# Side-chain swaps in a minibinder against an Escherichia coli GPW/gp25 family protein

The target is a GPW/gp25 family protein from Escherichia coli.

Target sequence: MTQQYSGFNAATGNWLTDLAHLRQSVADILTTPVGTRLMRRDYGSEIPELLDAPMSPVILRLKIISAACQALAQWEPRLTLKGIDVTMQAGRAALTISGYTRGHQTTTFTIIINPRGTA

Starting binder sequence: SSLKFEKFFEFKDEDGNTNYFFMYEDSDGNKYSFFVTPSGTVYALKNGELVRFSREEVIKVLEELIKHASPEDAKKLKKLIKILKALQ

A model of the two together, with the target as the first chain:
């Protein structure tokens, strides 16, 4: 399956295109609830479901970080994960992810994850 | 081969205080995740489910993990042990 990427602004830099694809892949993995893809039912993360349930903020943070580590280890091996910070913003989880690529570049970016079925 | 150390993160909360996260897998394949607050309170998961660990039990786990860690990771684990012991 080929996703269309705009190569117009990235025609001169393969490195920049690879980082954009990496960030998009991480966002897709973490925001996709497990069980929603017909051909890859284990693809995604448990995080949207975790945000749907009431629990103490510290336990929720622990579960989110653990789920993110496991999902990224399974589905995005190109990222060597160095850290994940979680903050809650209006019922959404903001994950700040840091690590390195196989090309020895450091990267840090933020992904917003919405609960699957918020009341 | 008895314990497999996987991850260790230090990170700051909104107040600037350091929190700790680490993970390991035991020889039976159980995955453990730990969150240690700046006050030394321990939260733990076994295979995604909340379980209780005392500070003393966490210290014993960290001491065992050091035997299997790289020198760089062992340094981080020793730092956490010192913090947990100082809060007793």
């Amino acid at each position: 399956m080929t996703q269309q990427y705009s190569g117009f602004n990235a025609a001169t830099g393969n490195w920049l295109t690879d980082l954009a694809h990496l960030r998009q892949s991480v966002a897709d993995i973490l925001t996709t609830p497990v069980g929603t893809r017909l051909m890859r039912r284990d693809y995604g993360s448990e995080i949207p479901e975790l945000l749907d349930a009431p629990m103490s903020p510290v336990i929720l943070r622990l579960k989110i970080i653990s789920a993110a580590c496991q999902a990224l280890a399974q589905w995005e091996p190109r990222l060597t994960l160095k850290g994940i910070d979680v903050t809650m913003q209006a019922g959404r989880a903001a994950l700040t992810i840091s690590g390195y690529t196989r090309g020895h570049q450091t990267t840090t970016f933020t992904i917003i994850i919405n609960p699957r079925g918020t009341a | 081969s008895s314990l497999k150390f996987e991850k260790f993160f230090e990170f700051k909360d909104e107040d600037g205080n350091t929190n700790y996260f680490f993970m390991y897998e035991d020889s039976d394949g159980n995955k453990y995740s730990f969150f240690v607050t700046p006050s030394g309170t321990v939260y733990a998961l076994k295979n995604g489910e909340l379980v209780r660990f005392s500070r003393e039990e966490v210290i014993k786990v960290l001491e065992e993990l050091i035997k299997h860690a790289s020198p760089e990771d062992a340094k981080k684990l020793k730092k956490l042990i010192k913090i947990l012991k100082a809060l007793q």

Every structure and every change in binding described here is computed, not measured.

1. With binder Phe9 to Tyr, Lys12 to Arg and Phe34 to Tyr, the predicted strength of binding shrinks sharply. In the starting design, Phe9 lies against target Ile65, Cys69, Leu81, Lys82 and Gly83, while the other two residues only graze the target. A hydroxyl may be unwelcome in that largely nonpolar site, but the candidate cannot be placed reliably and no swap can be singled out. The starting design remains the current lead.

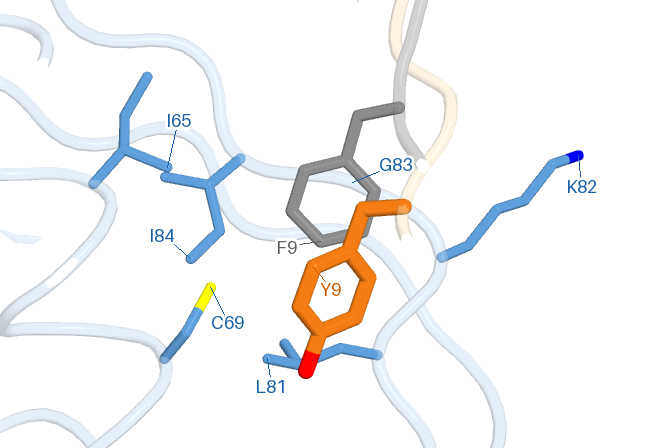
Binder Phe9 to Tyr near target Ile65, Cys69 and Leu81, with the old side chain gray, the new one orange and target residues blue. Throughout, dashed lines are the polar contacts of just the one model drawn; the text goes by what most predictions agree on, which may be fewer bonds.

2. On this prediction, binder Phe21 to Tyr, Met23 to Leu and Lys31 to Arg would make binding weaker. Tyr21 keeps the old ring's contacts with Leu62, Ile65, Ser66 and Cys69 on the target helix. The shorter Leu23 hardly reaches target Cys69, where methionine packs, and Arg31 loses lysine's faint contact with target Gln70. Either looser packing or a poorly accommodated hydroxyl could be responsible.

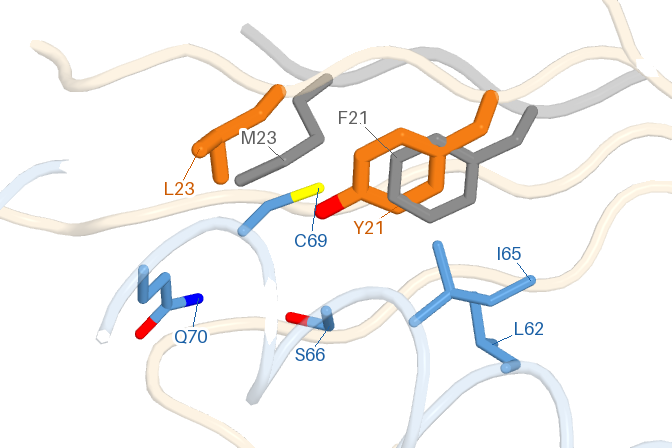
Binder Phe21 to Tyr and Met23 to Leu, with target Leu62, Ile65, Ser66, Cys69 and Gln70.

3. When Phe21 to Leu, Tyr43 to Val and Leu45 to Met are introduced into the current lead, modelled binding is greatly weakened. The original side chains together cover the target helix from Val58 to Cys69. Replacing two rings with smaller groups plausibly leaves gaps along it, although the new complex is too uncertain to show this.

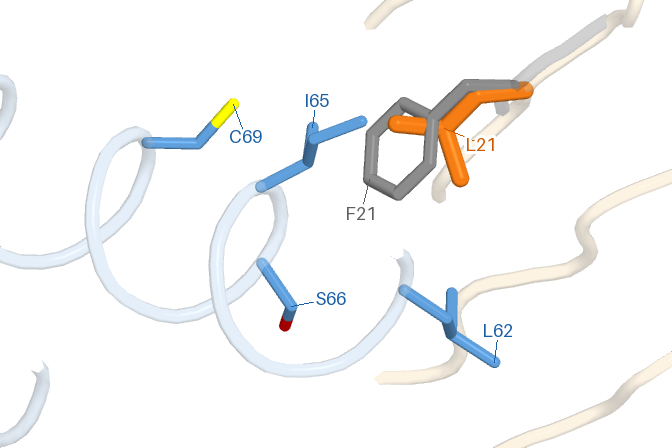
Binder Phe21 to Leu, laid onto the earlier design's pose, with target Leu62, Ile65, Ser66 and Cys69.

4. This candidate is built from the current lead with Lys12 to Asn, Tyr43 to Met and Leu45 to Ile, and is predicted to be the weaker binder. On the lead's fourth strand, Tyr43 covers target Val58 and Ile59, and Leu45 meets target Leu62 and Lys63. Both replacements are hydrophobic, so shape may matter here, but there is no dependable pose to check that against.

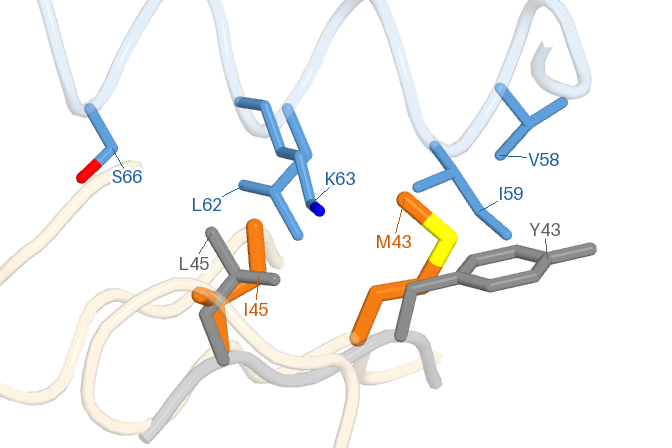
Binder Tyr43 to Met and Leu45 to Ile, with target Val58, Ile59, Leu62 and Lys63.

5. For binder Leu50 to Tyr, the computed strength of binding drops. The leucine sits in a loop and rests on target Ile59; with tyrosine, the binder's placement becomes uncertain. A bulky, rigid ring may fit poorly at this edge of the interface.

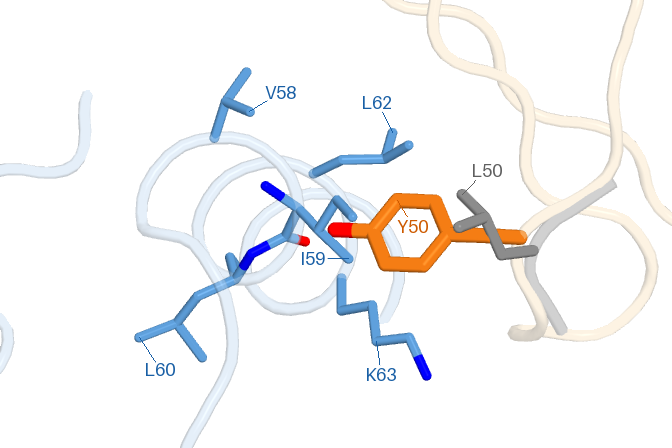
Binder Leu50 to Tyr, overlaid on the earlier design's pose, with target Val58, Ile59, Leu60, Leu62 and Lys63.

6. Binder Lys31 to Ile is expected to make binding stronger. Lysine, on the third strand, only brushes target Gln70, whereas isoleucine packs against it. Even a polar residue like glutamine offers methylene groups to pack on, and a beta-branched side chain suits a strand, so both effects may contribute. This candidate becomes the current lead.

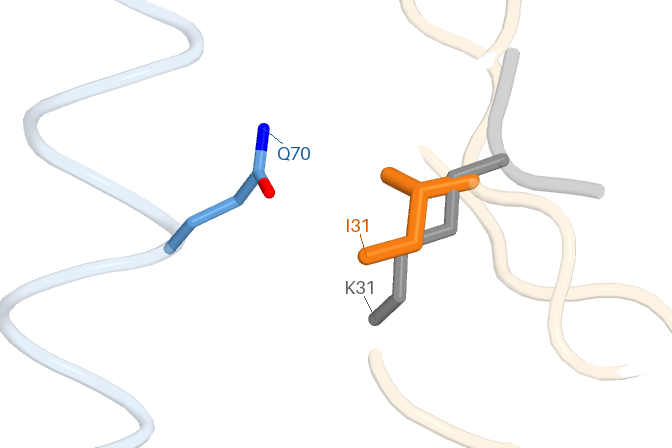
Binder Lys31 to Ile beside target Gln70.

7. When Tyr43 to Ile goes into the current lead, predicted binding is weakened. Isoleucine still meets target Val58 but trades Ile59 for Leu62, and binder Phe35 loses its contact with target Arg61. Hydrophobicity alone seems insufficient; the ring's reach across the start of the target helix probably counts.

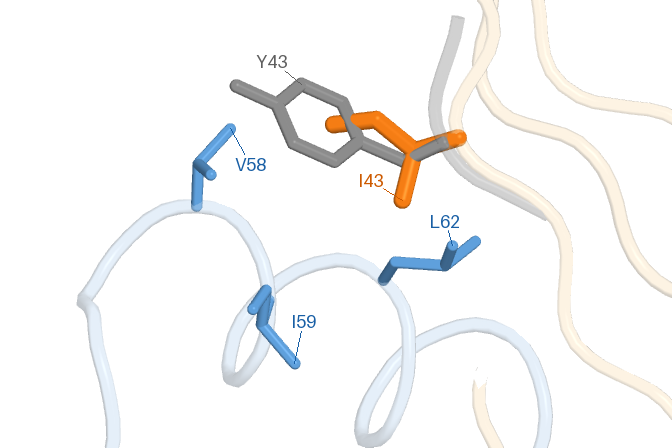
Binder Tyr43 to Ile, with target Val58, Ile59 and Leu62.

8. Built from the current lead, the Lys7 to Gln candidate is the stronger binder in the model. Lysine on the first strand just skims target Leu81, while glutamine settles against target Cys69. Along the same strand, binder Phe11 shifts from target Arg61 to Ile84 and Asp85. An uncharged side chain is probably easier to hold beside the nonpolar cysteine and leucine. The swap is carried forward with Ile31.

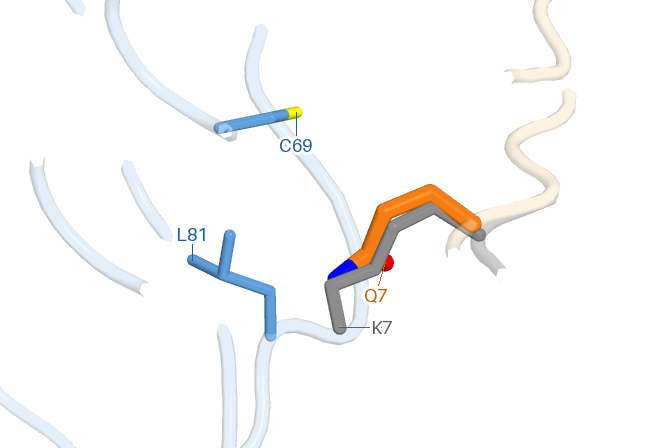
Binder Lys7 to Gln, with target Cys69 and Leu81.

9. With binder Gln7 to Leu, Phe11 to Met and Tyr43 to Ser, the expected strength of binding falls steeply. Leu7 keeps the contact with target Cys69. Met11 holds target Ile65 but lets go of Ile84 and Asp85, and Ser43 merely grazes target Val58 and Leu62 instead of covering Val58 and Ile59. The two lost rings are the likelier causes, though their shares cannot be separated.

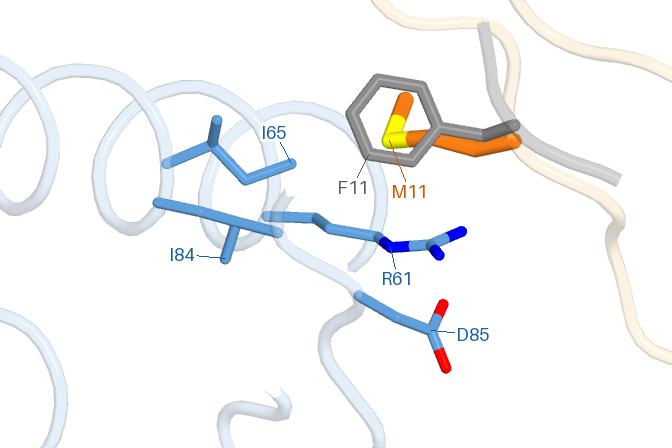
Binder Phe11 to Met, with target Arg61, Ile65, Ile84 and Asp85.

10. By this calculation, binder Leu50 to Glu would make binding essentially no different. Glutamate leans on target Ile59 as leucine does, presumably through its methylenes with the charge left in solvent. This loop position seems to accept a flexible chain more readily than tyrosine's ring. The current lead keeps leucine.

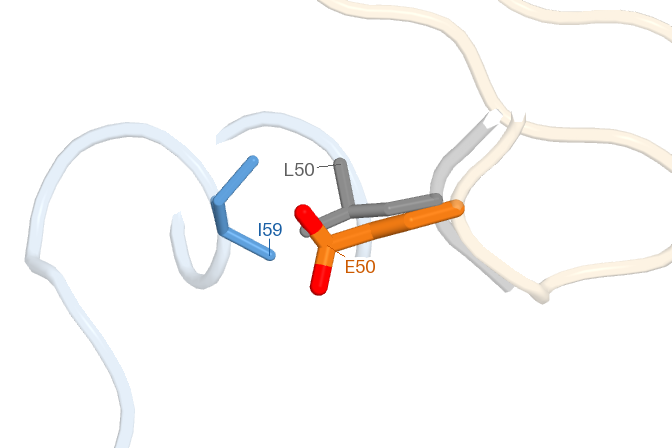
Binder Leu50 to Glu beside target Ile59.

11. Introducing Lys4 to Arg into the current lead leaves predicted binding about the same, and the swap is not kept. Neither side chain makes lasting contact with the target from this first-strand position, and the charge is conserved. Binder Phe11 loses target Ile84 and Asp85 at no evident cost, which suggests those contacts are dispensable.

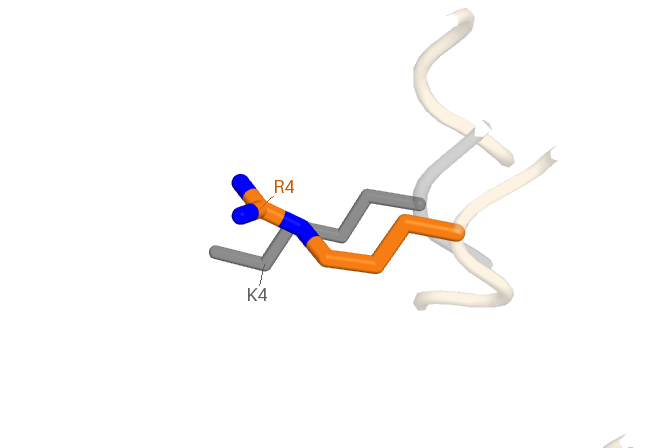
Binder Lys4 to Arg, with no target residue near enough to draw.

12. The Ala44 to Trp candidate, made from the current lead, is predicted to be a far weaker binder. Alanine on the fourth strand lightly touches target Leu62; tryptophan finds no stable target contact, and binder Phe11 again loses target Ile84 and Asp85. These changes do not explain so large a drop. The indole may disturb the binder's own packing, and with it the neighbouring Tyr43 and Leu45.

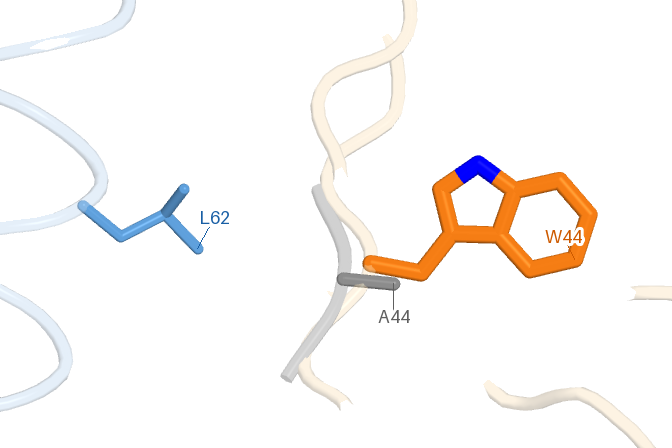
Binder Ala44 to Trp, with target Leu62.

13. For binder Gln7 to Phe, the modelled strength of binding holds steady. The ring keeps target Cys69 and adds Leu81 without a clear benefit, so glutamine stays. That two such different neutral residues fare alike fits the idea that removing lysine is what helps here.

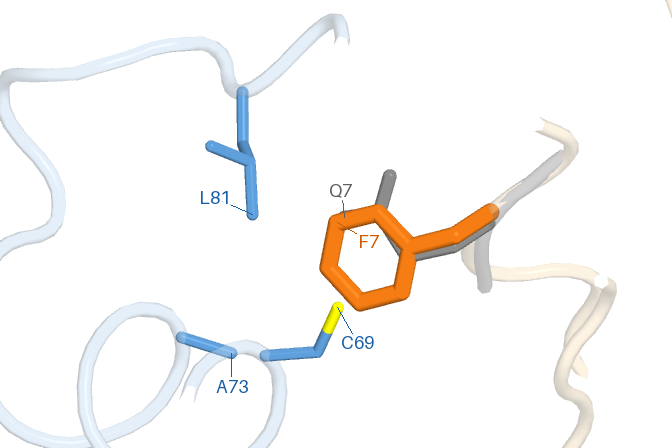
Binder Gln7 to Phe, with target Cys69, Ala73 and Leu81.

14. On this prediction, binder Phe11 to Arg would make binding much weaker. Phenylalanine lies on target Ile65, Ile84 and Asp85. Arginine forms a salt bridge with that aspartate, but leaves both isoleucines and presses against the like-charged target Arg61. The ion pair apparently cannot pay for the repulsion and the lost hydrophobic packing.

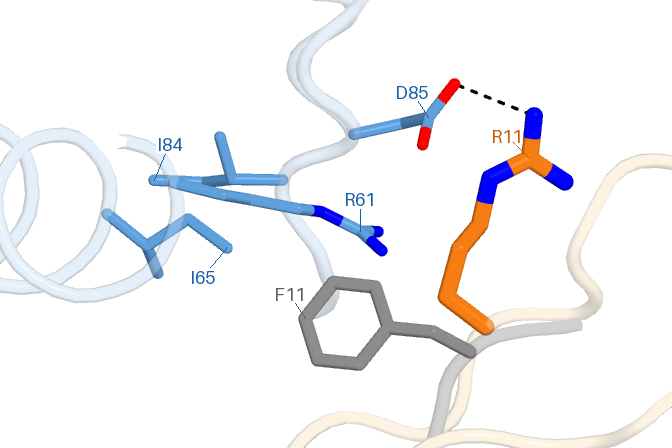
Binder Phe11 to Arg, with target Arg61, Ile65, Ile84 and Asp85.

15. When Asn19 to Thr, Leu50 to Glu and Arg55 to Ile enter the current lead together, computed binding is improved. Glu50 retains leucine's contact with target Ile59 and is neutral on its own. Binder positions 19, on the second strand, and 55, on the first helix, have no persistent target contact before or after. Binder Phe11 moves back from target Ile84 and Asp85 to Arg61. The contacts do not account for the gain, which might come from a steadier fold. All three swaps are carried forward.

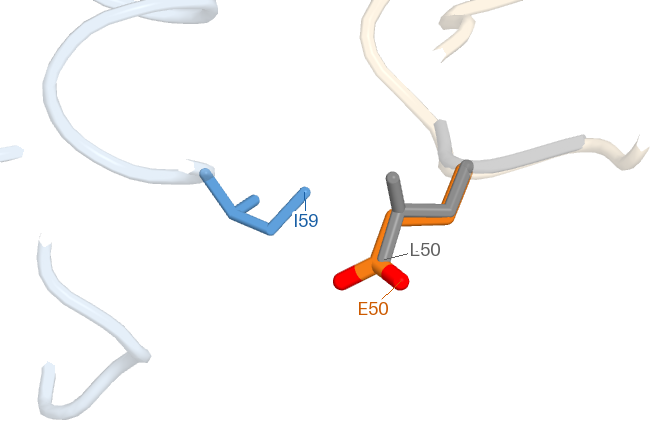
Binder Leu50 to Glu, shown with target Ile59.

16. Made from the current lead, the Phe34 to Ile candidate is expected to be the weaker binder. This third-strand position gives up only a glancing contact with target Leu62, but binder Phe21 also loses target Ser66, and binder Phe35 loses target Val58. The ring may support the sheet from behind, holding the interface residues in place.

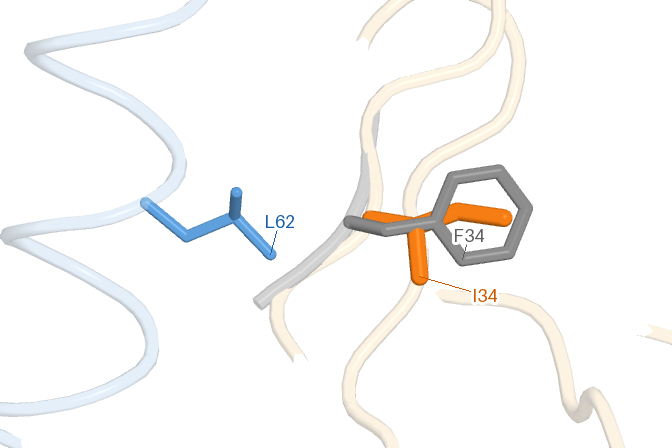
Binder Phe34 to Ile, with target Leu62.

17. With binder Phe9 to Thr, the predicted strength of binding declines. The ring spans the target's helix, at Ile65 and Cys69, and its strand, from Leu81 to Ile84; threonine scarcely reaches target Lys82 and Gly83. Binder Glu72 also loses its salt bridge to target Lys82, and binder Phe21 its contact with target Ser66. Threonine is probably too small to fill the groove.

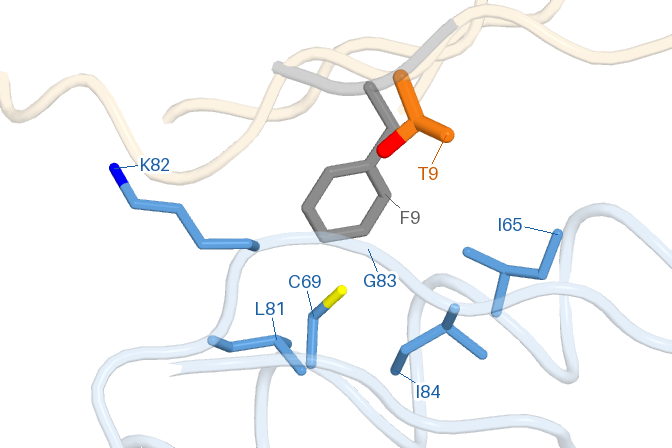
Binder Phe9 to Thr, with target Ile65, Cys69 and Leu81 through Ile84.

18. Binder Glu56 to Ser is predicted to make no real difference to binding and is not adopted. Neither residue engages the target from the binder's first helix. The backbone hydrogen bond from binder Gly48 to target Lys63 disappears, as does the salt bridge from binder Glu72 to target Lys82, so neither looks essential.

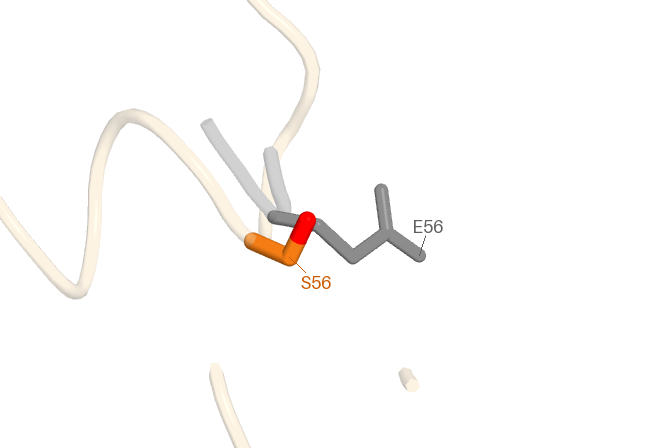
Binder Glu56 to Ser, with no target residue close enough to show.

19. When Ser54 to Thr is put into the current lead, modelled binding is essentially unchanged, so serine stays. Neither side chain has a steady target partner in this loop. Binder Phe11 picks up target Asp85, while binder Phe21 and Glu72 release target Ser66 and Lys82 respectively, apparently with little net effect.

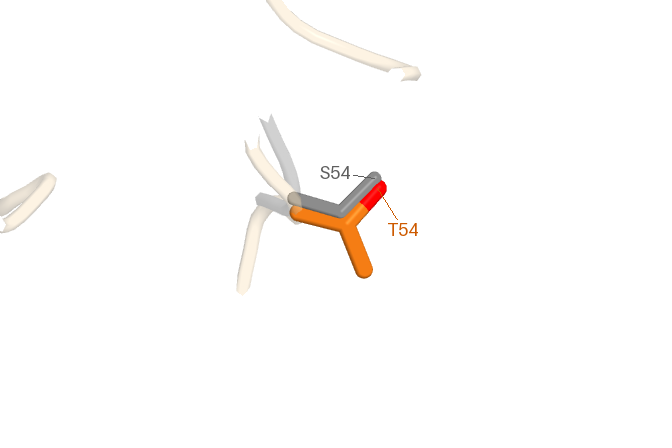
Binder Ser54 to Thr, with no target residue within drawing range.

The best design overall is candidate 15, which carries Lys7 to Gln, Asn19 to Thr, Lys31 to Ile, Leu50 to Glu and Arg55 to Ile. It is predicted to bind far better than the starting design, and its interface is modelled with confidence.

Final binder sequence: SSLKFEQFFEFKDEDGNTTYFFMYEDSDGNIYSFFVTPSGTVYALKNGEEVRFSIEEVIKVLEELIKHASPEDAKKLKKLIKILKALQ

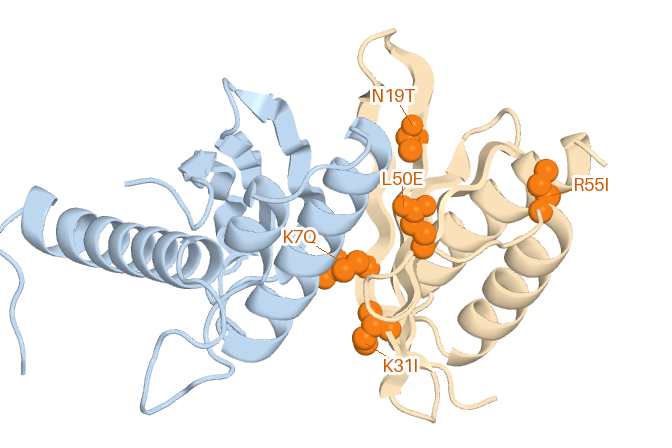
The whole final complex, with the target pale blue, the binder pale orange and the side chains that differ from the start as orange spheres.

The predictions favor a binder sheet that lays aromatic rings along the target's helix and adjoining strand. Binder Phe9 fills the groove between them, Phe11 covers target Arg61 and Ile65, and Tyr43 covers target Val58 and Ile59; a single non-aromatic swap at each weakens predicted binding. Binder Phe21, Met23, Phe35 and Leu45 complete the hydrophobic face, and Ser33 hydrogen-bonds to target Ser66, though none of these is tested alone.

At the binder's rim, the predictions favor an uncharged residue at position 7 and isoleucine over lysine at 31, and they accept leucine or glutamate at 50. Thr19 and Ile55 are supported only as part of a combination. They disfavor a positive charge at binder position 11, beside target Arg61, and tyrosine at 50. They also favor keeping binder Ala44 small and Phe34 as it is, even though both make little contact with the target.